# Mutating a nanobody against a Nocardia PNPLA domain-containing protein

Target, a PNPLA domain-containing protein from Nocardia (possibly a single domain): MVNDGRAVVLGPGGVVGTAWLLGVAEGLRRNGIELADADLLVGTSAGAIVGALLADGRDLAAHAEPPTAAGPAPQVDPVVTAQVLELLSGPDAATAWPRVAELALSASTGPERLRVEGLKAMVGEGDWPHPQLLIPTVDIHSGAPKVWRGTEGVPVHLVITASTAMPGMAAPVTIDGRRYVDGALRNGSNADLAEGMSTLVLIEPLAHLFATKMPSSVQRVARIVPDPVALDIFGPDLNDGSAWTAVFGTGLRQGKGAADEIRSIWA

Starting nanobody, numbered sequentially along the chain: EVQLVESGGGVVQPGGSLRLSCVASRITHLIYLAAWYRQTPGNQRDWLATITATGAQVYADSVKGRFTVSRDNAKNTVYLQMNSLRPEDTALYYCRDVLRDYWGQGTLVTVSS

This is the structural model for those sequences.
Amino acid sequence: MVNDGRAVVLGPGGVVGTAWLLGVAEGLRRNGIELADADLLVGTSAGAIVGALLADGRDLAAHAEPPTAAGPAPQVDPVVTAQVLELLSGPDAATAWPRVAELALSASTGPERLRVEGLKAMVGEGDWPHPQLLIPTVDIHSGAPKVWRGTEGVPVHLVITASTAMPGMAAPVTIDGRRYVDGALRNGSNADLAEGMSTLVLIEPLAHLFATKMPSSVQRVARIVPDPVALDIFGPDLNDGSAWTAVFGTGLRQGKGAADEIRSIWA
Amino acid sequence: EVQLVESGGGVVQPGGSLRLSCVASRITHLIYLAAWYRQTPGNQRDWLATITATGAQVYADSVKGRFTVSRDNAKNTVYLQMNSLRPEDTALYYCRDVLRDYWGQGTLVTVSS
């Protein structure tokens, strides 16, 4: 029997996608839709940040301005990102993980510790905020997925840091002796984790970049993706924080515009 | 449906140059990770070069120094500049949107005297 539950899936998005997701969620909240009322929240990468804030009942409007940087802009190595994504999109993806690990660990990226502190400052430190929250990551050496659910005794901000660690953009994150990377490398937005739910709200900052496999059990779907106006504001650099305020604003607009559709399936 | 269209192939003598184009005629947003491949009859497609939306470039060793990938985001178009062409560069050349796994139909390059 299909569960009558409601799932929210928040996809990956980089810096601009985080701002857009925050805007969408705030726009929905202002129009009577509280995404945290869902039975299940799946947050991948940018979606893990926003999913945790939602699950913790946090004020999303407080994030309308970009986070204050505590130091210099982090180093990134987009050549490594391109190489990793090429390897994992190719015919030999299943055997590519040793090469992916070599590339990711050799990349010139900012220190793991500074990103952990930055995410801690944004989402808080401590316990998992609510059992509804799932955050996917991938073990860099084996390619094995790990979907975190709060029973593991690991602080949520550390798991979020791992889920946002795209190879070449951030260092893999160490948790209990293993190294983890961005959950998008498991299955994009990880919408399959909503299998068994009947209602799905799917919010994907990068739907224009990644295909999404829909769970088969879902009977009612609302999907919010960046429209052409939002995509123009996103631009080509997903980690360009200078667009944050404008991206949040266009997220507010899209959230307001989507509220009636979501309301129609939310009850 | 196929939404990538390659052009610019043709016949050229050894040592010559060609510029291939790949346009996303039905895609209204950027190809985030674009790649060029080539294929000779009876063989697998060989990866040649990849370019990110921000312009970072990666090349196969076989074409480094001779081929240059570039893009014009305003036109949603990706280019492959091929210089110092050799008979072994004769192939069908494909453009790919790597993340969505879209392929064009290919453009033929023939290098012969």

All structures and binding changes here were predicted, not measured.

## Mutant 1: T54W, Q57M

After T54W and Q57M, predicted affinity fell far below that of the starting design. In CDR2, Thr54 had rested against the target's Asp237, while Gln57 only grazed its Val79. The mutant had no reliable pose. A bulky indole may have fitted poorly beside that acidic loop residue, but neither mutation was tested alone.

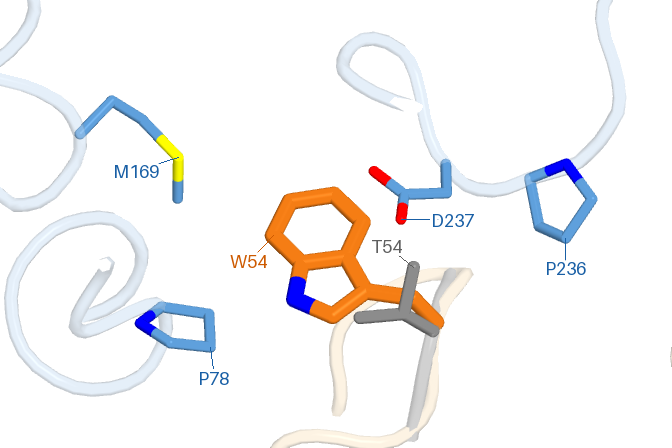
T54W on the earlier pose near target Pro236 and Asp237, with the old side chain gray, the new one orange and target residues blue. Only one of the repeated predictions is pictured each time, with dashes for its possible hydrogen bonds; a bond that most other predictions lack is treated as absent in the text.

## Mutant 2: A53G, T54N, A56T

Together, A53G, T54N and A56T stabilized the modelled complex and became the working design. Within CDR2, Gly53 kept little of alanine's contact with target Pro236, Asn54 still met target Asp237, and Thr56 lost alanine's contact with target Pro78.

The pose shifted, so that binder Tyr32 gained a hydrogen bond to target His208 and packing against His208 and Pro236. Binder Leu33 left target Ala82 and Leu85, and binder Tyr37 lost its hydrogen bond to target Glu86. The gain probably came from this reseating.

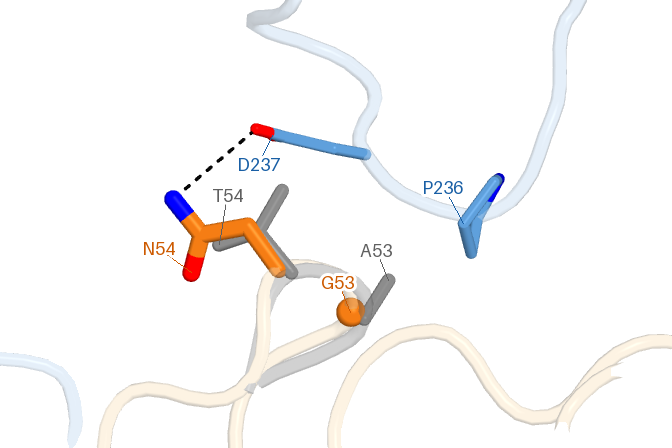
T54N and A53G near target Pro236 and Asp237, with the old binder laid onto the new pose.

## Mutant 3: A34S

A34S came out as affinity-enhancing in the prediction and was kept. Neither alanine nor serine at this CDR1 position touched the target consistently, so the contacts did not explain the gain. The hydroxyl may have acted within the nanobody itself.

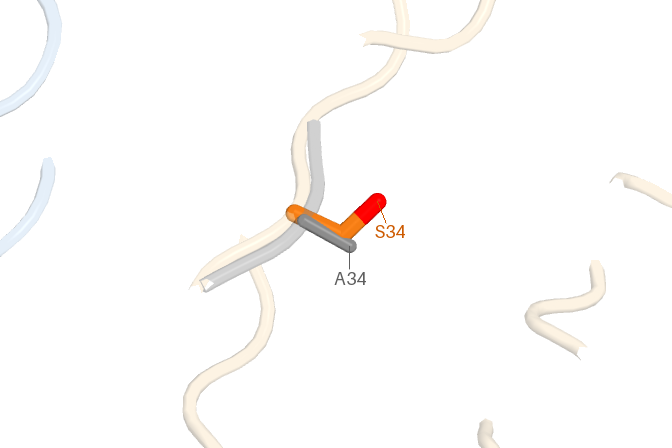
A34S, with no target residue close enough to draw.

## Mutant 4: H29N, G53S

The computed effect of H29N with G53S was strongly unfavorable. His29 in CDR1 had leaned on the target's His208, and Gly53 had skimmed its Pro236. No dependable pose emerged. Losing the ring contact or adding a side chain at 53 could each have been responsible.

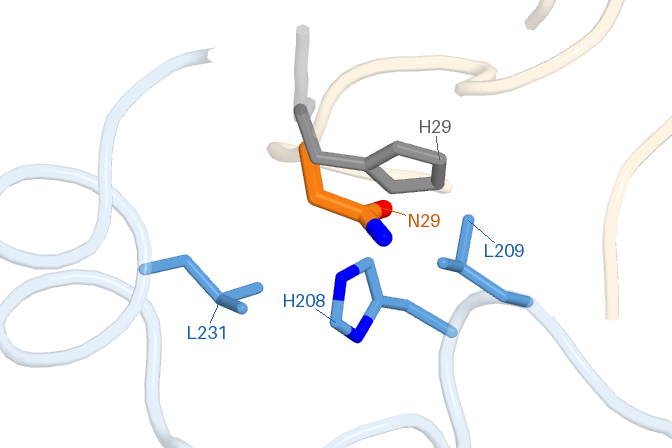
H29N near target His208, Leu209 and Leu231.

## Mutant 5: Y32F, N54K, L99T

The Y32F, N54K, L99T mutant was predicted to bind much worse, and could not be placed with confidence. Tyr32 in CDR1 had hydrogen-bonded to target His208 and packed against His208, Leu209, Pro236 and Leu238; phenylalanine lacks its hydroxyl. Threonine put a shorter, polar group where Leu99 in CDR3 had brushed the target's hydrophobic Leu85, Leu209, Phe210 and Leu238. Lysine at 54 might have complemented target Asp237, but any benefit was hidden.

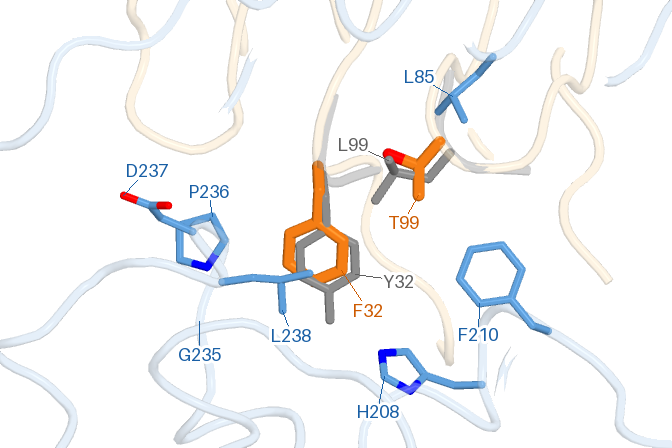
Y32F and L99T on the earlier pose near target Leu85, His208, Phe210, Pro236 and Leu238.

## Mutant 6: Y32I, V98W

With Y32I and V98W, expected affinity dropped sharply relative to the working design. Isoleucine removed both the ring and the hydroxyl of Tyr32. In CDR3, Val98 had sat against Ala82 on a target helix, where tryptophan may have been too large. Without a trustworthy pose, these explanations stayed tentative.

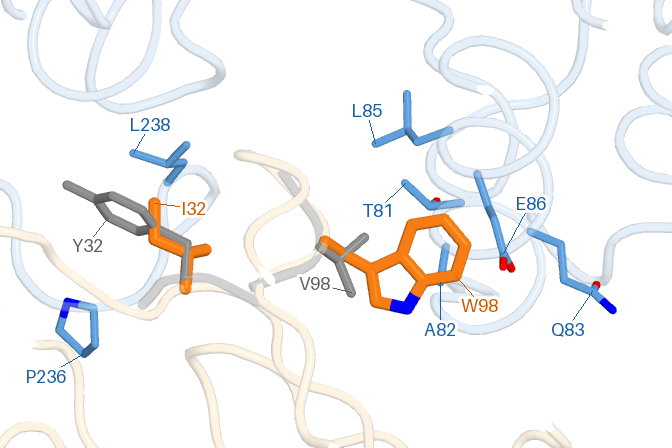
Y32I and V98W on the earlier pose near target Ala82, Leu85, Glu86, Pro236 and Leu238.

## Mutant 7: G53A

G53A alone severely destabilized the predicted complex, leaving no well-defined pose. Gly53 had made only slight contact with target Pro236, and the starting design had accommodated alanine here. Possibly the shifted pose left no room for a methyl, or the loop with Asn54 and Thr56 needed glycine's backbone freedom. Either would also fit the serine in mutant 4.

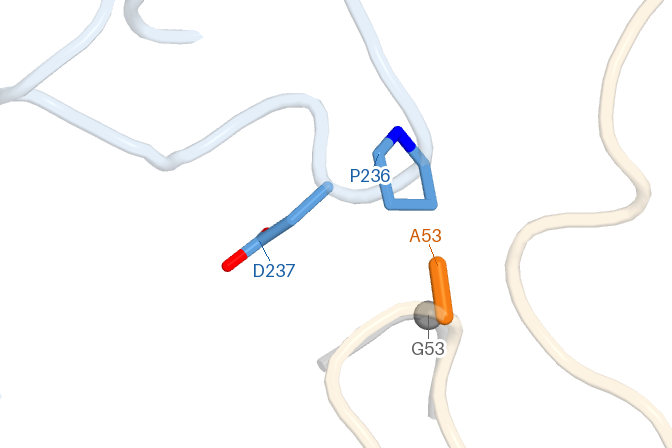
G53A on the earlier pose near target Pro236 and Asp237.

## Mutant 8: L99A

L99A was computed to be strongly affinity-lowering, with no convincing pose. Leu99 had only lightly touched target Leu85, Leu209, Phe210 and Leu238, yet trimming it was enough. Alanine presumably could not reach this hydrophobic patch.

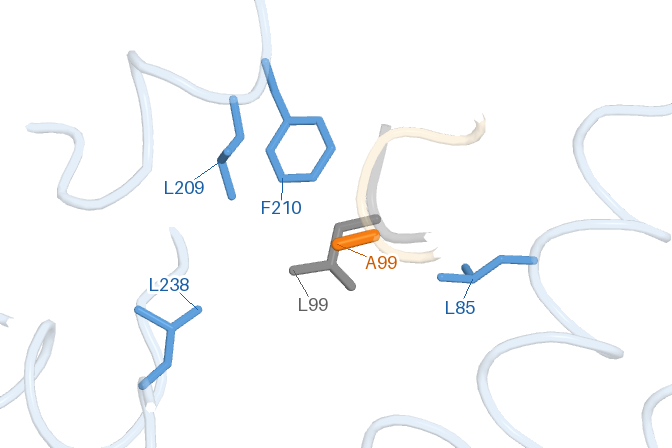
L99A on the earlier pose near target Leu85, Leu209, Phe210 and Leu238.

## Mutant 9: L99F, D101N

The predicted effect of L99F with D101N was favorable, and both joined the working design. Phe99 packed against target Leu85, Leu209 and Phe210, which leucine had merely brushed. Asn101, also in CDR3, kept aspartate's hydrogen bond to target Ser89 while shedding the charge. Binder Leu33 picked up target Pro78.

Better filling of the hydrophobic patch would fit the losses with alanine and threonine at 99, although D101N may have contributed.

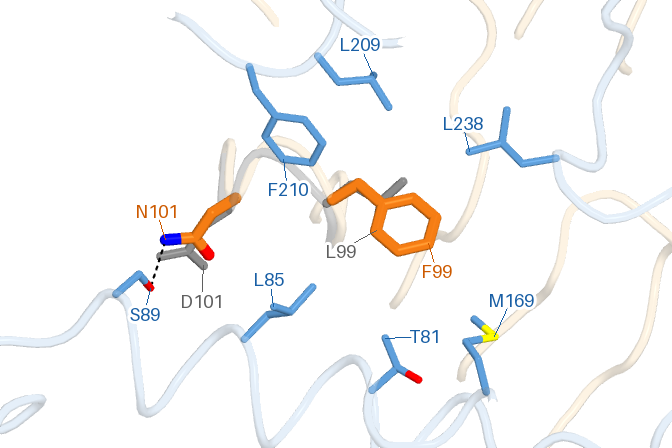
L99F and D101N near target Leu85, Ser89, Leu209 and Phe210.

## Mutant 10: H29S, T50L, N101Y

The H29S, T50L, N101Y mutant was modelled as binding worse. Ser29 gave up histidine's by now faint contact with target His208. In CDR2, Leu50 kept threonine's contact with target Pro78 and added Val79. Tyr101 lay against target Ser89 without asparagine's hydrogen bond. The extra packing apparently did not make up for what was lost.

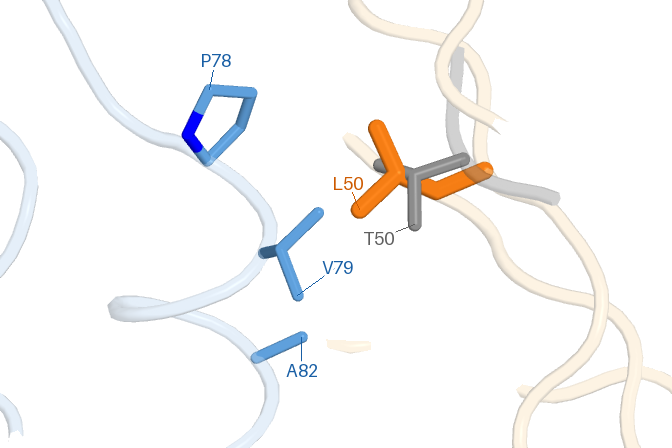
T50L near target Pro78, Val79 and Ala82.

## Mutant 11: L33F, R96L

L33F and R96L brought a large loss in predicted affinity. Phe33 in CDR1 retained leucine's contacts with target Pro78 and Thr81 and added Ala82. In CDR3, Arg96 had hydrogen-bonded to the backbone of target Ala82 and lain against Glu86, whereas Leu96 made no lasting contact.

Binder Phe99 gained target Leu238, but binder Thr50 left Pro78 and binder Asn101 lost its bond to Ser89. Removing the long polar arginine plausibly loosened the hold on this helix, though Phe33 may have shared the blame.

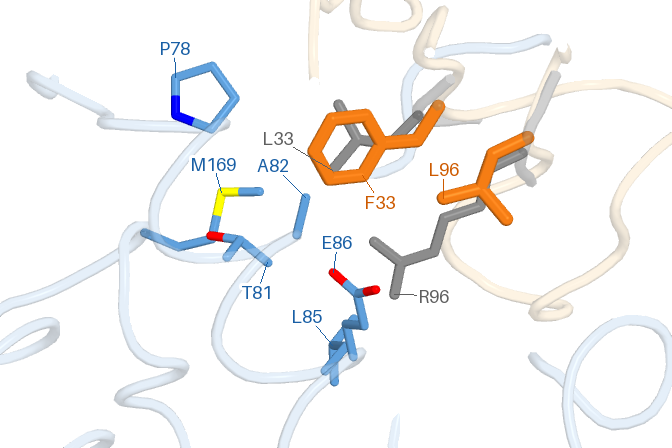
L33F and R96L near target Pro78, Thr81, Ala82 and Glu86.

## Mutant 12: L30K, Y32F

L30K with Y32F greatly destabilized the modelled complex. In CDR1, Leu30 had packed on target Pro236, while Lys30 only skimmed Asp232 and Gly235. Phe32 kept all of tyrosine's packing partners but lost the hydrogen bond to target His208. Binder Phe99 also reached target Thr81. The missing hydroxyl and the lost hydrophobic contact were both reasonable suspects.

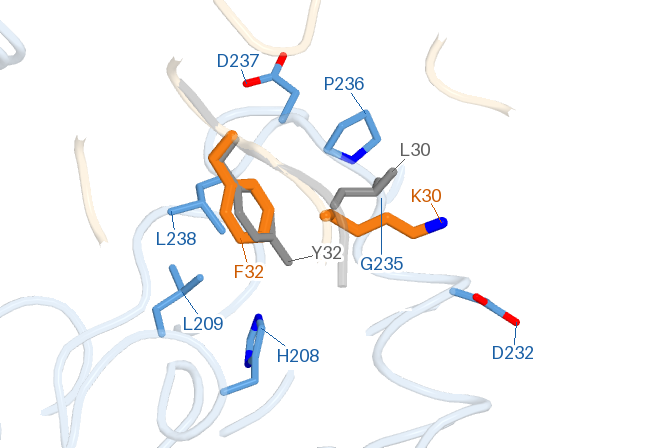
Y32F and L30K near target His208, Asp232, Gly235 and Pro236.

## Mutant 13: Y32Q, F99I

Y32Q with F99I was markedly affinity-lowering by computation. Gln32 hydrogen-bonded to the target backbone at Gly235, Asp237 and Leu238 and still packed on Pro236 and Leu238, but abandoned His208 and Leu209. Ile99 held target Leu209 and Phe210 but lost Leu85.

Binder Arg96 gained a salt bridge to target Glu86, and binder Leu33 left Pro78. The new polar bonds seemingly could not replace two rings that each spanned separate target segments.

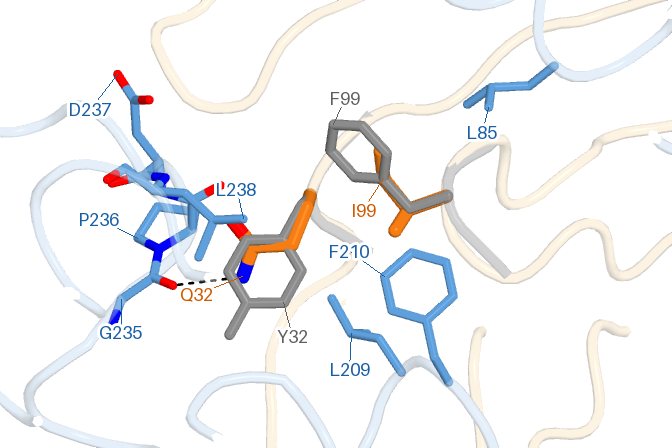
Y32Q and F99I near target Leu85, Leu209, Phe210 and Gly235 through Leu238.

## Mutant 14: Y32L, L33F

The expected effect of Y32L with L33F was very unfavorable, and the pose became uncertain. Leucine could not supply Tyr32's hydrogen bond to target His208. Phenylalanine added bulk where Leu33 had met target Pro78 and Thr81. Their separate effects remained unknown.

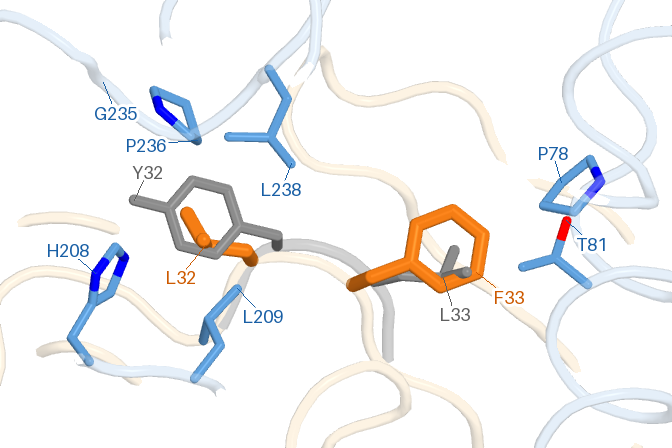
Y32L and L33F on the earlier pose near target Pro78, Thr81, His208 and Pro236.

## The overall best design

Mutant 9 finished best, carrying A34S, A53G, T54N, A56T, L99F and D101N. It had a confidently modelled interface and was predicted to bind far better than the start.

Final sequence: EVQLVESGGGVVQPGGSLRLSCVASRITHLIYLSAWYRQTPGNQRDWLATITGNGTQVYADSVKGRFTVSRDNAKNTVYLQMNSLRPEDTALYYCRDVFRNYWGQGTLVTVSS

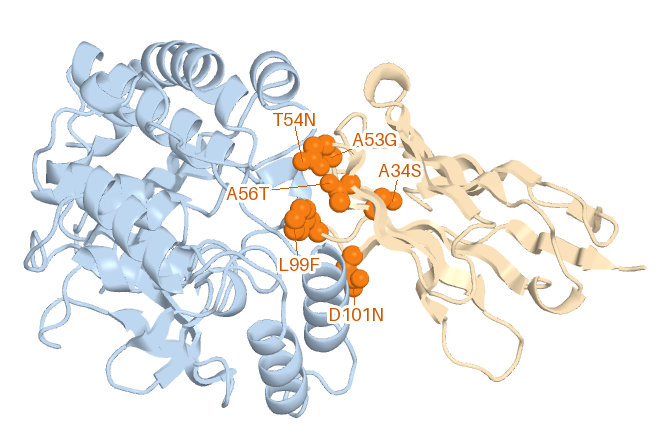
The final complex, with the target pale blue, the binder pale orange and side chains differing from the start as orange spheres.

## What this target wanted

The predictions favored a large hydrophobic residue at binder position 99, with phenylalanine bridging target Leu85, Leu209 and Phe210. At 32 they favored tyrosine, its ring against Leu209, Pro236 and Leu238 and its hydroxyl available to His208. Every replacement there lost, though always alongside other mutations.

Along the target helix, the favored design used binder Arg96 and Asn101 for hydrogen bonds to Ala82 and Ser89, with moderately sized Leu33 and Val98 for packing. Binder Leu30 covered target Pro236, and Ser34 helped without a steady contact.

The clearest things to avoid were shrinking position 99 and, in the redesigned CDR2, giving Gly53 a side chain. Combinations placing tryptophan at 54 or 98, or phenylalanine at 33, were also disfavored, as were those trading existing hydrogen bonds for extra packing.